Mutating a minibinder against a Chryseobacterium protein

The target is a nuclear transport factor 2 family protein from Chryseobacterium.

Target sequence: MKKIILLAAISSSLFALSQKNYTKISSSKVSAERVNVSENFINAYYKKCENKDYSGFSNFILDKRFERRFYPEFEENCEESIREYGKIISQKFNSAYIYDYTKKTDPVELIIFEGNFENSKDVQFISVWIYRDQNVIYGILISKEKPFGKFKPKKEPTL

Starting binder: QIDPDNVTKDELLAFLKEAAKNAKTKEAKEELEDAIDYIEPYPSAYFSKKQLKSIYIEGKALQ

In silico complex, binder last:
Amino acid sequence: MKKIILLAAISSSLFALSQKNYTKISSSKVSAERVNVSENFINAYYKKCENKDYSGFSNFILDKRFERRFYPEFEENCEESIREYGKIISQKFNSAYIYDYTKKTDPVELIIFEGNFENSKDVQFISVWIYRDQNVIYGILISKEKPFGKFKPKKEPTL
Amino acid sequence: QIDPDNVTKDELLAFLKEAAKNAKTKEAKEELEDAIDYIEPYPSAYFSKKQLKSIYIEGKALQ
């Protein structure tokens, strides 16, 4: 009786954890242009933080929903980043992923960099979300670990 | 009952999906679906509590 109940509960839990996922883009298929746009955005971001310049990003196209939520926190996030990590020293491309379950929008890519900072012993990950079409910046995050939550990214199909 | 100060991404998505299903106008439905499409690609750790609260309040105003 308990074994049957446990099996049913496990099945229900697994079904309820279904979530959208990322697929890794193979090295030969990574867009050098999108990596360059993403890296330039990271450079512009931290240069603005260092200069206390919280104005808009003139050489980039930002998603309006991202802008609306990004700018109100920009100054505070800059001050916290400098306090915690200091200035960025360098960054290096790590990996790129595509969001598998986008139904209505342009495909979103996640471009991950490794960042070295003055006051951090460990590399931090700097993640940029960017639309494939027109390279619209959709998000940015600094984190100790890659931003995948509970799921590992899938490999790109070999077709 | 959702507490706006402690809303999670999963709770927010569930709320927005139900609100879009029940939307009174095409425009409200489209705005709610746009919010869902914005949020879904990000992991939960991407959003601050302040951002989740803001999106919830905006979504509630569209009901």

The structures and binding effects described here are computed estimates that experiments would have to confirm.

Q: What does the first step, Y42W in a binder loop, do?

A: It ranks worse than the starting design, which stays the running best. Binder Y42 rests against target W129, Y138 and G139 and hydrogen-bonds to the Y138 backbone. The variant has no reliable pose, so the cause is an inference: tryptophan may be too bulky here.

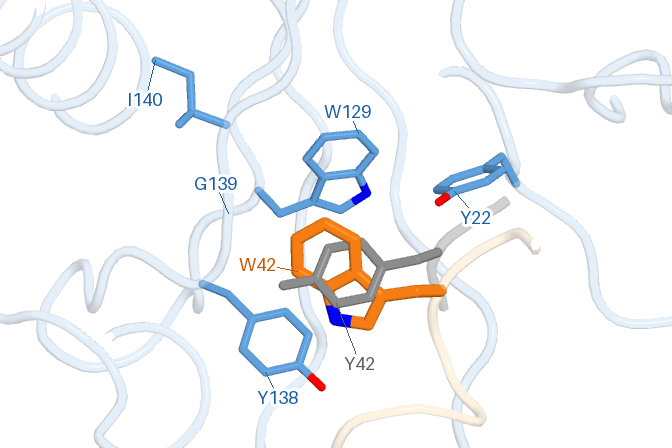
Y42W, with the old side chain gray, the new one orange, and target residues including W129, Y138 and G139 blue. The close-ups each come from a single predicted structure, whose polar contacts are dashed; only those that persist from model to model count as bonds in the text.

Q: How does Y38V, in the binder's second helix, fare?

A: Predicted affinity decreases. Binder Y38 lies against target R65, F66, R69 and Y138, with a backbone hydrogen bond to the last. Valine cannot be placed with confidence and is probably too short to span that patch.

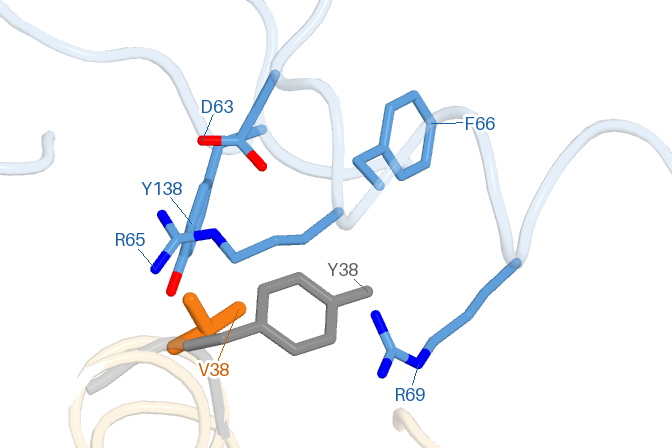
Y38V laid onto the earlier pose, beside target R65, F66, R69 and Y138.

Q: What about S48H in the binder's loop with K50H in its third helix?

A: The pair comes out behind in the prediction. Binder S48 hydrogen-bonds to target E73, which binder K50 only grazes. Disturbing that bond could be the cost, but the new pose is uncertain and neither mutation is tested alone.

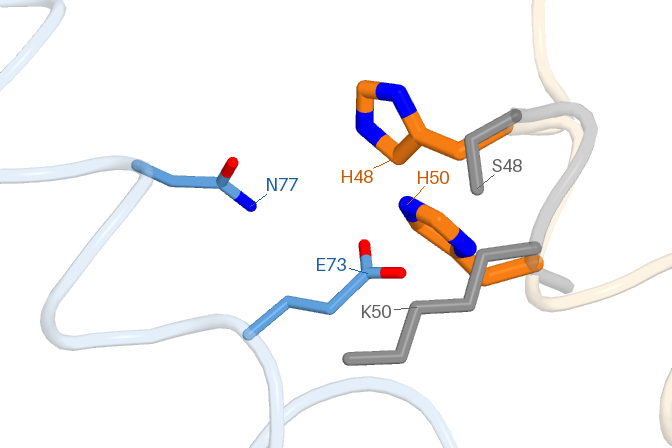
S48H and K50H overlaid on the earlier pose, with target E73 and N77.

Q: What happens with Y38R in the binder?

A: It is a predicted loss, with no dependable pose. Arginine gives up the aromatic ring and would bring positive charge near target R65 and R69, which may repel it.

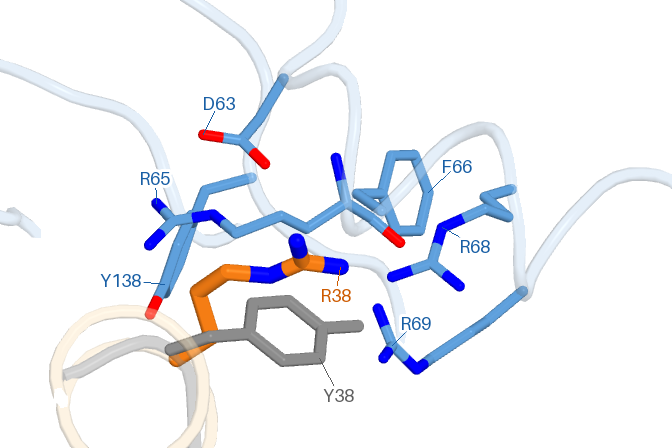
Y38R on the earlier pose, among target R65, F66, R69 and Y138.

Q: And binder Y38S together with E58K in the third helix?

A: This ranks worse, and its placement is unresolved. Serine offers little of tyrosine's packing surface, while lysine reverses the charge that lets binder E58 form salt bridges with target R68 and R69. Either could be responsible.

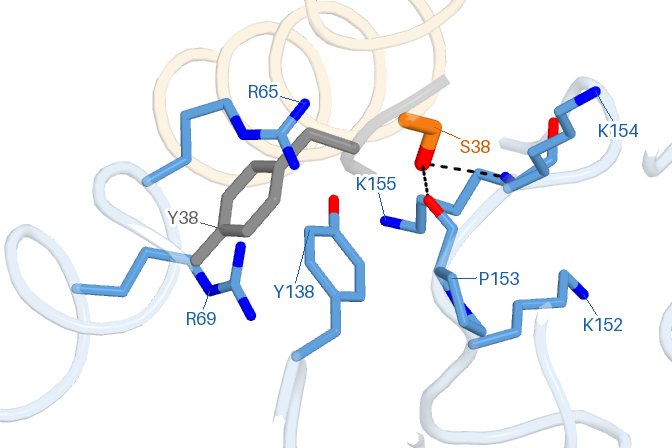
Y38S, with target residues including R65, R69 and Y138.

Q: What does D34W do in the binder's second helix?

A: Predicted affinity falls. Binder D34 meets target R65 through packing, a backbone hydrogen bond and a salt bridge. Tryptophan's position is unclear, but it cannot supply the negative charge, which may explain the loss.

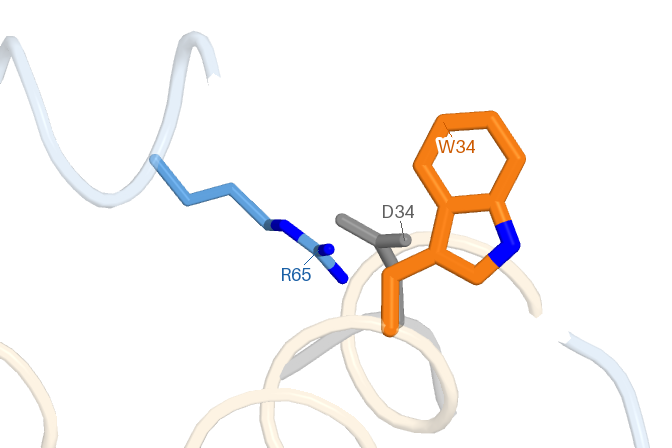
D34W superimposed on the earlier pose, next to target R65.

Q: How about I39K, in the same helix?

A: It comes out behind in the prediction. Binder I39 only brushes target Y138 and the variant has no trustworthy pose, so the contacts do not explain this result.

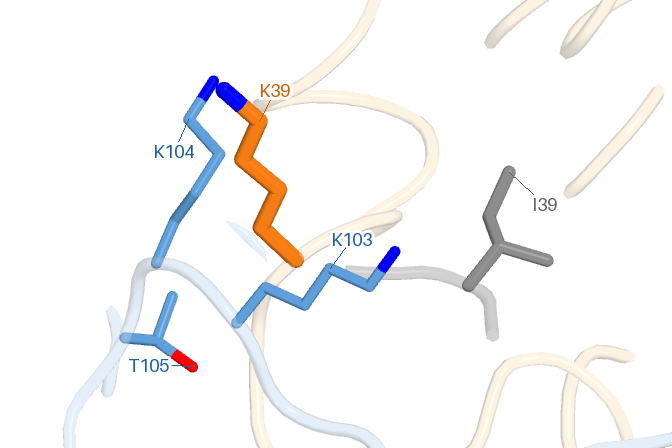
I39K laid onto the earlier pose, near target K103, K104 and T105.

Q: What follows from P41S, at that helix's end?

A: A predicted loss. Binder P41 nestles against target Y99 and Y138 and makes a backbone hydrogen bond to target Y22. No clear pose emerges for serine, which is small and polar and may suit those rings poorly.

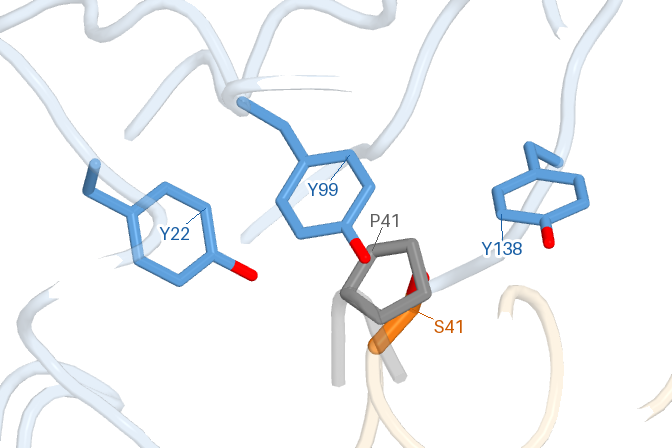
P41S beside target Y22, Y99 and Y138.

Q: How does the binder fare with Y38L plus Q51Y in its third helix?

A: It ranks worse, without a settled pose. Leucine is hydrophobic but lacks the flat ring of binder Y38, and tyrosine replaces a glutamine that leans on target E73. Their effects cannot be separated.

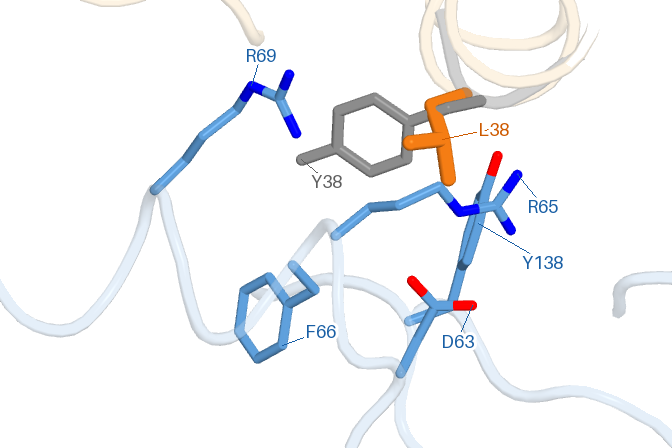
Y38L overlaid on the earlier pose, with target R65, F66, R69 and Y138.

Q: What about the binder loop mutation P43Q with Q51H?

A: Predicted affinity decreases. Binder P43 sits against target W129 and P147, and glutamine may sacrifice both that fit and the loop's stiffness. Histidine could also disturb the contact with target E73, though the new contacts are uncertain.

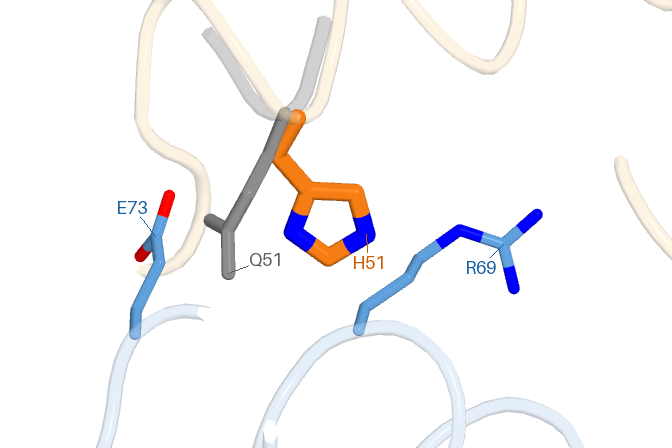
Q51H on the earlier pose, beside target R69 and E73.

Q: What does Y42K do to the binder?

A: It ranks worse, so the starting design is still the running best. Lysine finds no convincing position; a flexible, charged chain is probably a poor substitute for a ring against target W129 and Y138.

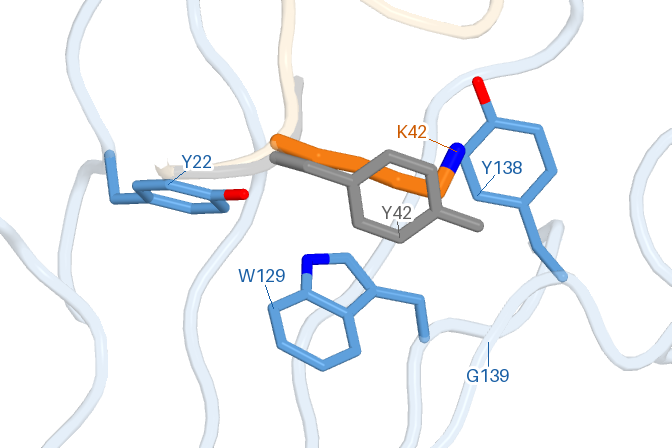
Y42K superimposed on the earlier pose, near target W129, Y138 and G139.

Q: What happens when binder P41V and Y42H come together?

A: Predicted affinity increases, and both enter the running best. Binder V41 keeps proline's contacts with target Y22, Y99 and Y138. Binder H42 no longer touches target G139 but retains the packing on W129 and Y138 and the hydrogen bond to the Y138 backbone. Elsewhere, binder E40 gains a backbone hydrogen bond to target Y99, while binder D37 loses its own to target Y138. A nonpolar residue at 41 and a modest, hydrogen-bonding ring at 42 seem to suit this aromatic patch, though neither mutation can be credited alone.

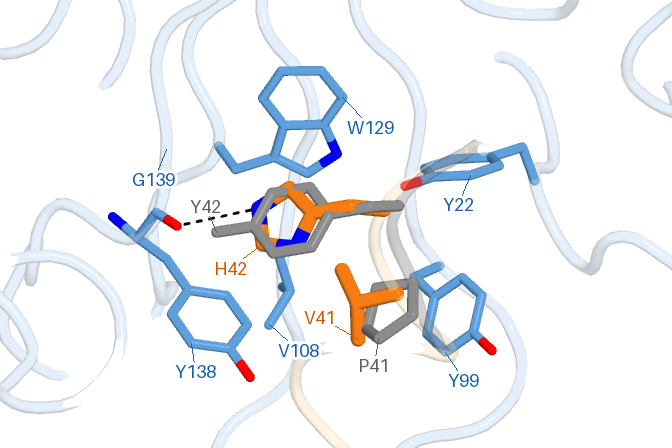
P41V and Y42H among target Y22, Y99, V108, W129 and Y138.

Q: On this running best, how do D34E and P43E fare?

A: They rank far worse, with no reliable pose. Glutamate keeps the charge at binder position 34, but its extra length may upset the pairing with target R65. At 43 it puts a charge where proline met nonpolar target W129 and P147. Either may matter.

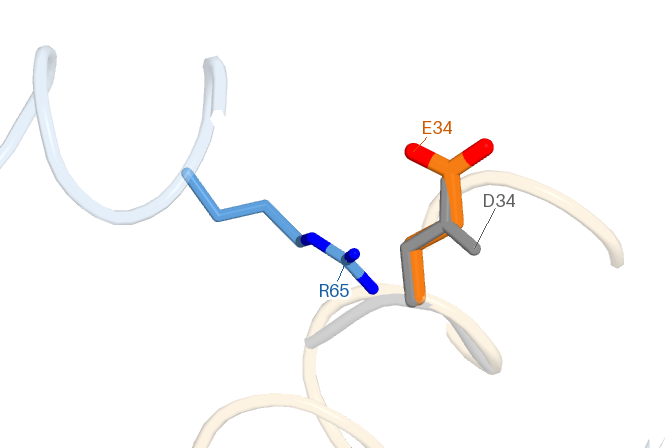
D34E laid onto the earlier pose, beside target R65.

Q: And D34G with D37E, both in the binder's second helix?

A: The predicted loss is large, and the pose is unresolved. Glycine removes the side chain paired with target R65 and may loosen the helix. Binder D37 by now packs and forms a salt bridge with target K103, a fit that longer glutamate might not preserve.

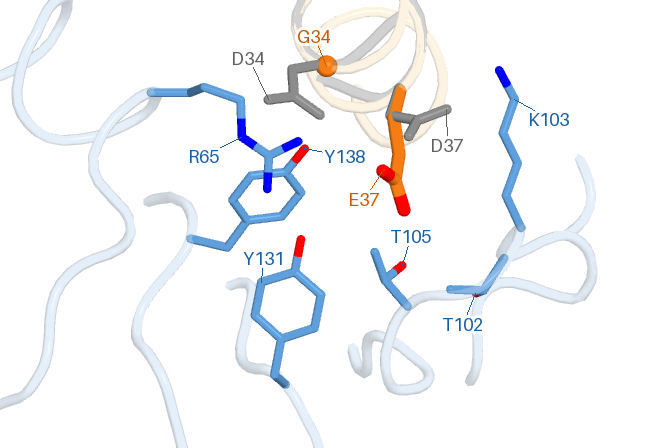
D34G and D37E overlaid on the earlier pose, with target R65, K103 and Y138.

Q: What comes of Y46F in the binder's loop with I57L in its third helix?

A: The pair comes out ahead in the prediction and is carried forward. Without the hydroxyl, binder F46 still lies against target W129 and G139 but trades L141 for F66, a plausible fit for a nonpolar ring. Binder E40 gains a salt bridge with target K20, and binder Q51 a hydrogen bond to the target R69 backbone. Neither residue at binder position 57 touches the target consistently, but an indirect contribution remains possible.

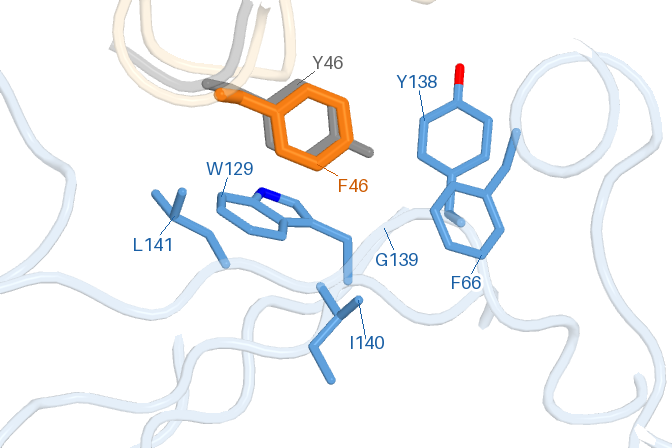
Y46F with target F66, W129, G139 and L141.

Q: How does the binder respond to D34Y with E58L?

A: Predicted affinity drops sharply, and the pair is discarded. Leucine cannot make the salt bridges of binder E58 to target R68 and R69. Bulky tyrosine may also disturb the backbone hydrogen bond from binder position 34 to target R65. With no firm pose, both explanations are tentative.

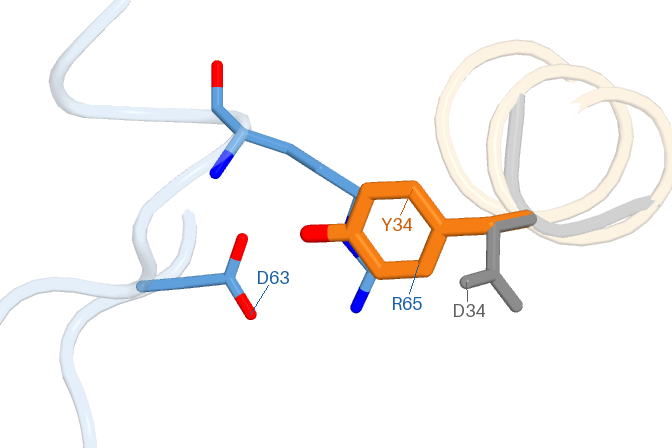
D34Y on the earlier pose, near target D63 and R65.

Q: What does A35L do in the binder's second helix?

A: It brings a large predicted gain and joins the running best. Alanine has no lasting target contact, whereas leucine reaches target R65, probably covering the nonpolar stem of its side chain. Binder S54 gains backbone and side-chain hydrogen bonds with target R69. These additions appear to outweigh the loss of binder D34's backbone hydrogen bond to target R65 and of the contacts binder E40 and Q51 recently gained.

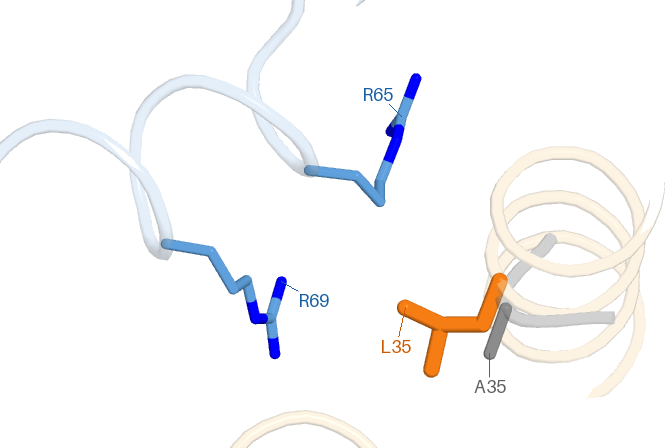
A35L beside target R65 and R69.

Q: Which design is best overall?

A: The binder carrying A35L, P41V, Y42H, Y46F and I57L ranks far better than the start, and its interface is predicted with confidence.

Final binder: QIDPDNVTKDELLAFLKEAAKNAKTKEAKEELEDLIDYIEVHPSAFFSKKQLKSIYLEGKALQ

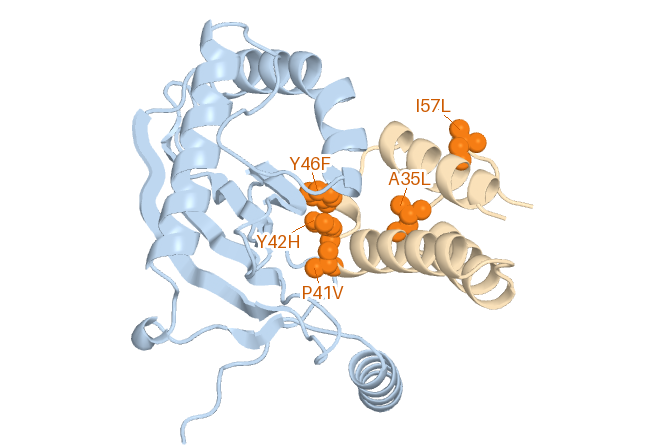
The final complex, with the target pale blue, the binder pale orange and the mutated side chains as orange spheres.

Q: What does this target want from a binder?

A: The predictions favor rings and nonpolar side chains against target F66, Y99, W129 and Y138. On the binder, that means tyrosine at 38, valine at 41, a modest hydrogen-bonding ring such as histidine at 42, proline at 43 and phenylalanine at 46. Along the target's arginine-rich helix, they favor binder D34 and L35 against R65, and binder E58 against R68 and R69. Binder S54 and I55 also meet target R69, while polar binder S48 and Q51 hydrogen-bond to target E73. Among the gains, only A35L is isolated.

The predictions disfavor removing the ring at binder position 38, tryptophan at 34 or 42, lysine at 39 or 42, and serine at 41. Replacing binder P43, S48, Q51 or E58 also looks risky, although that evidence comes only from paired mutations.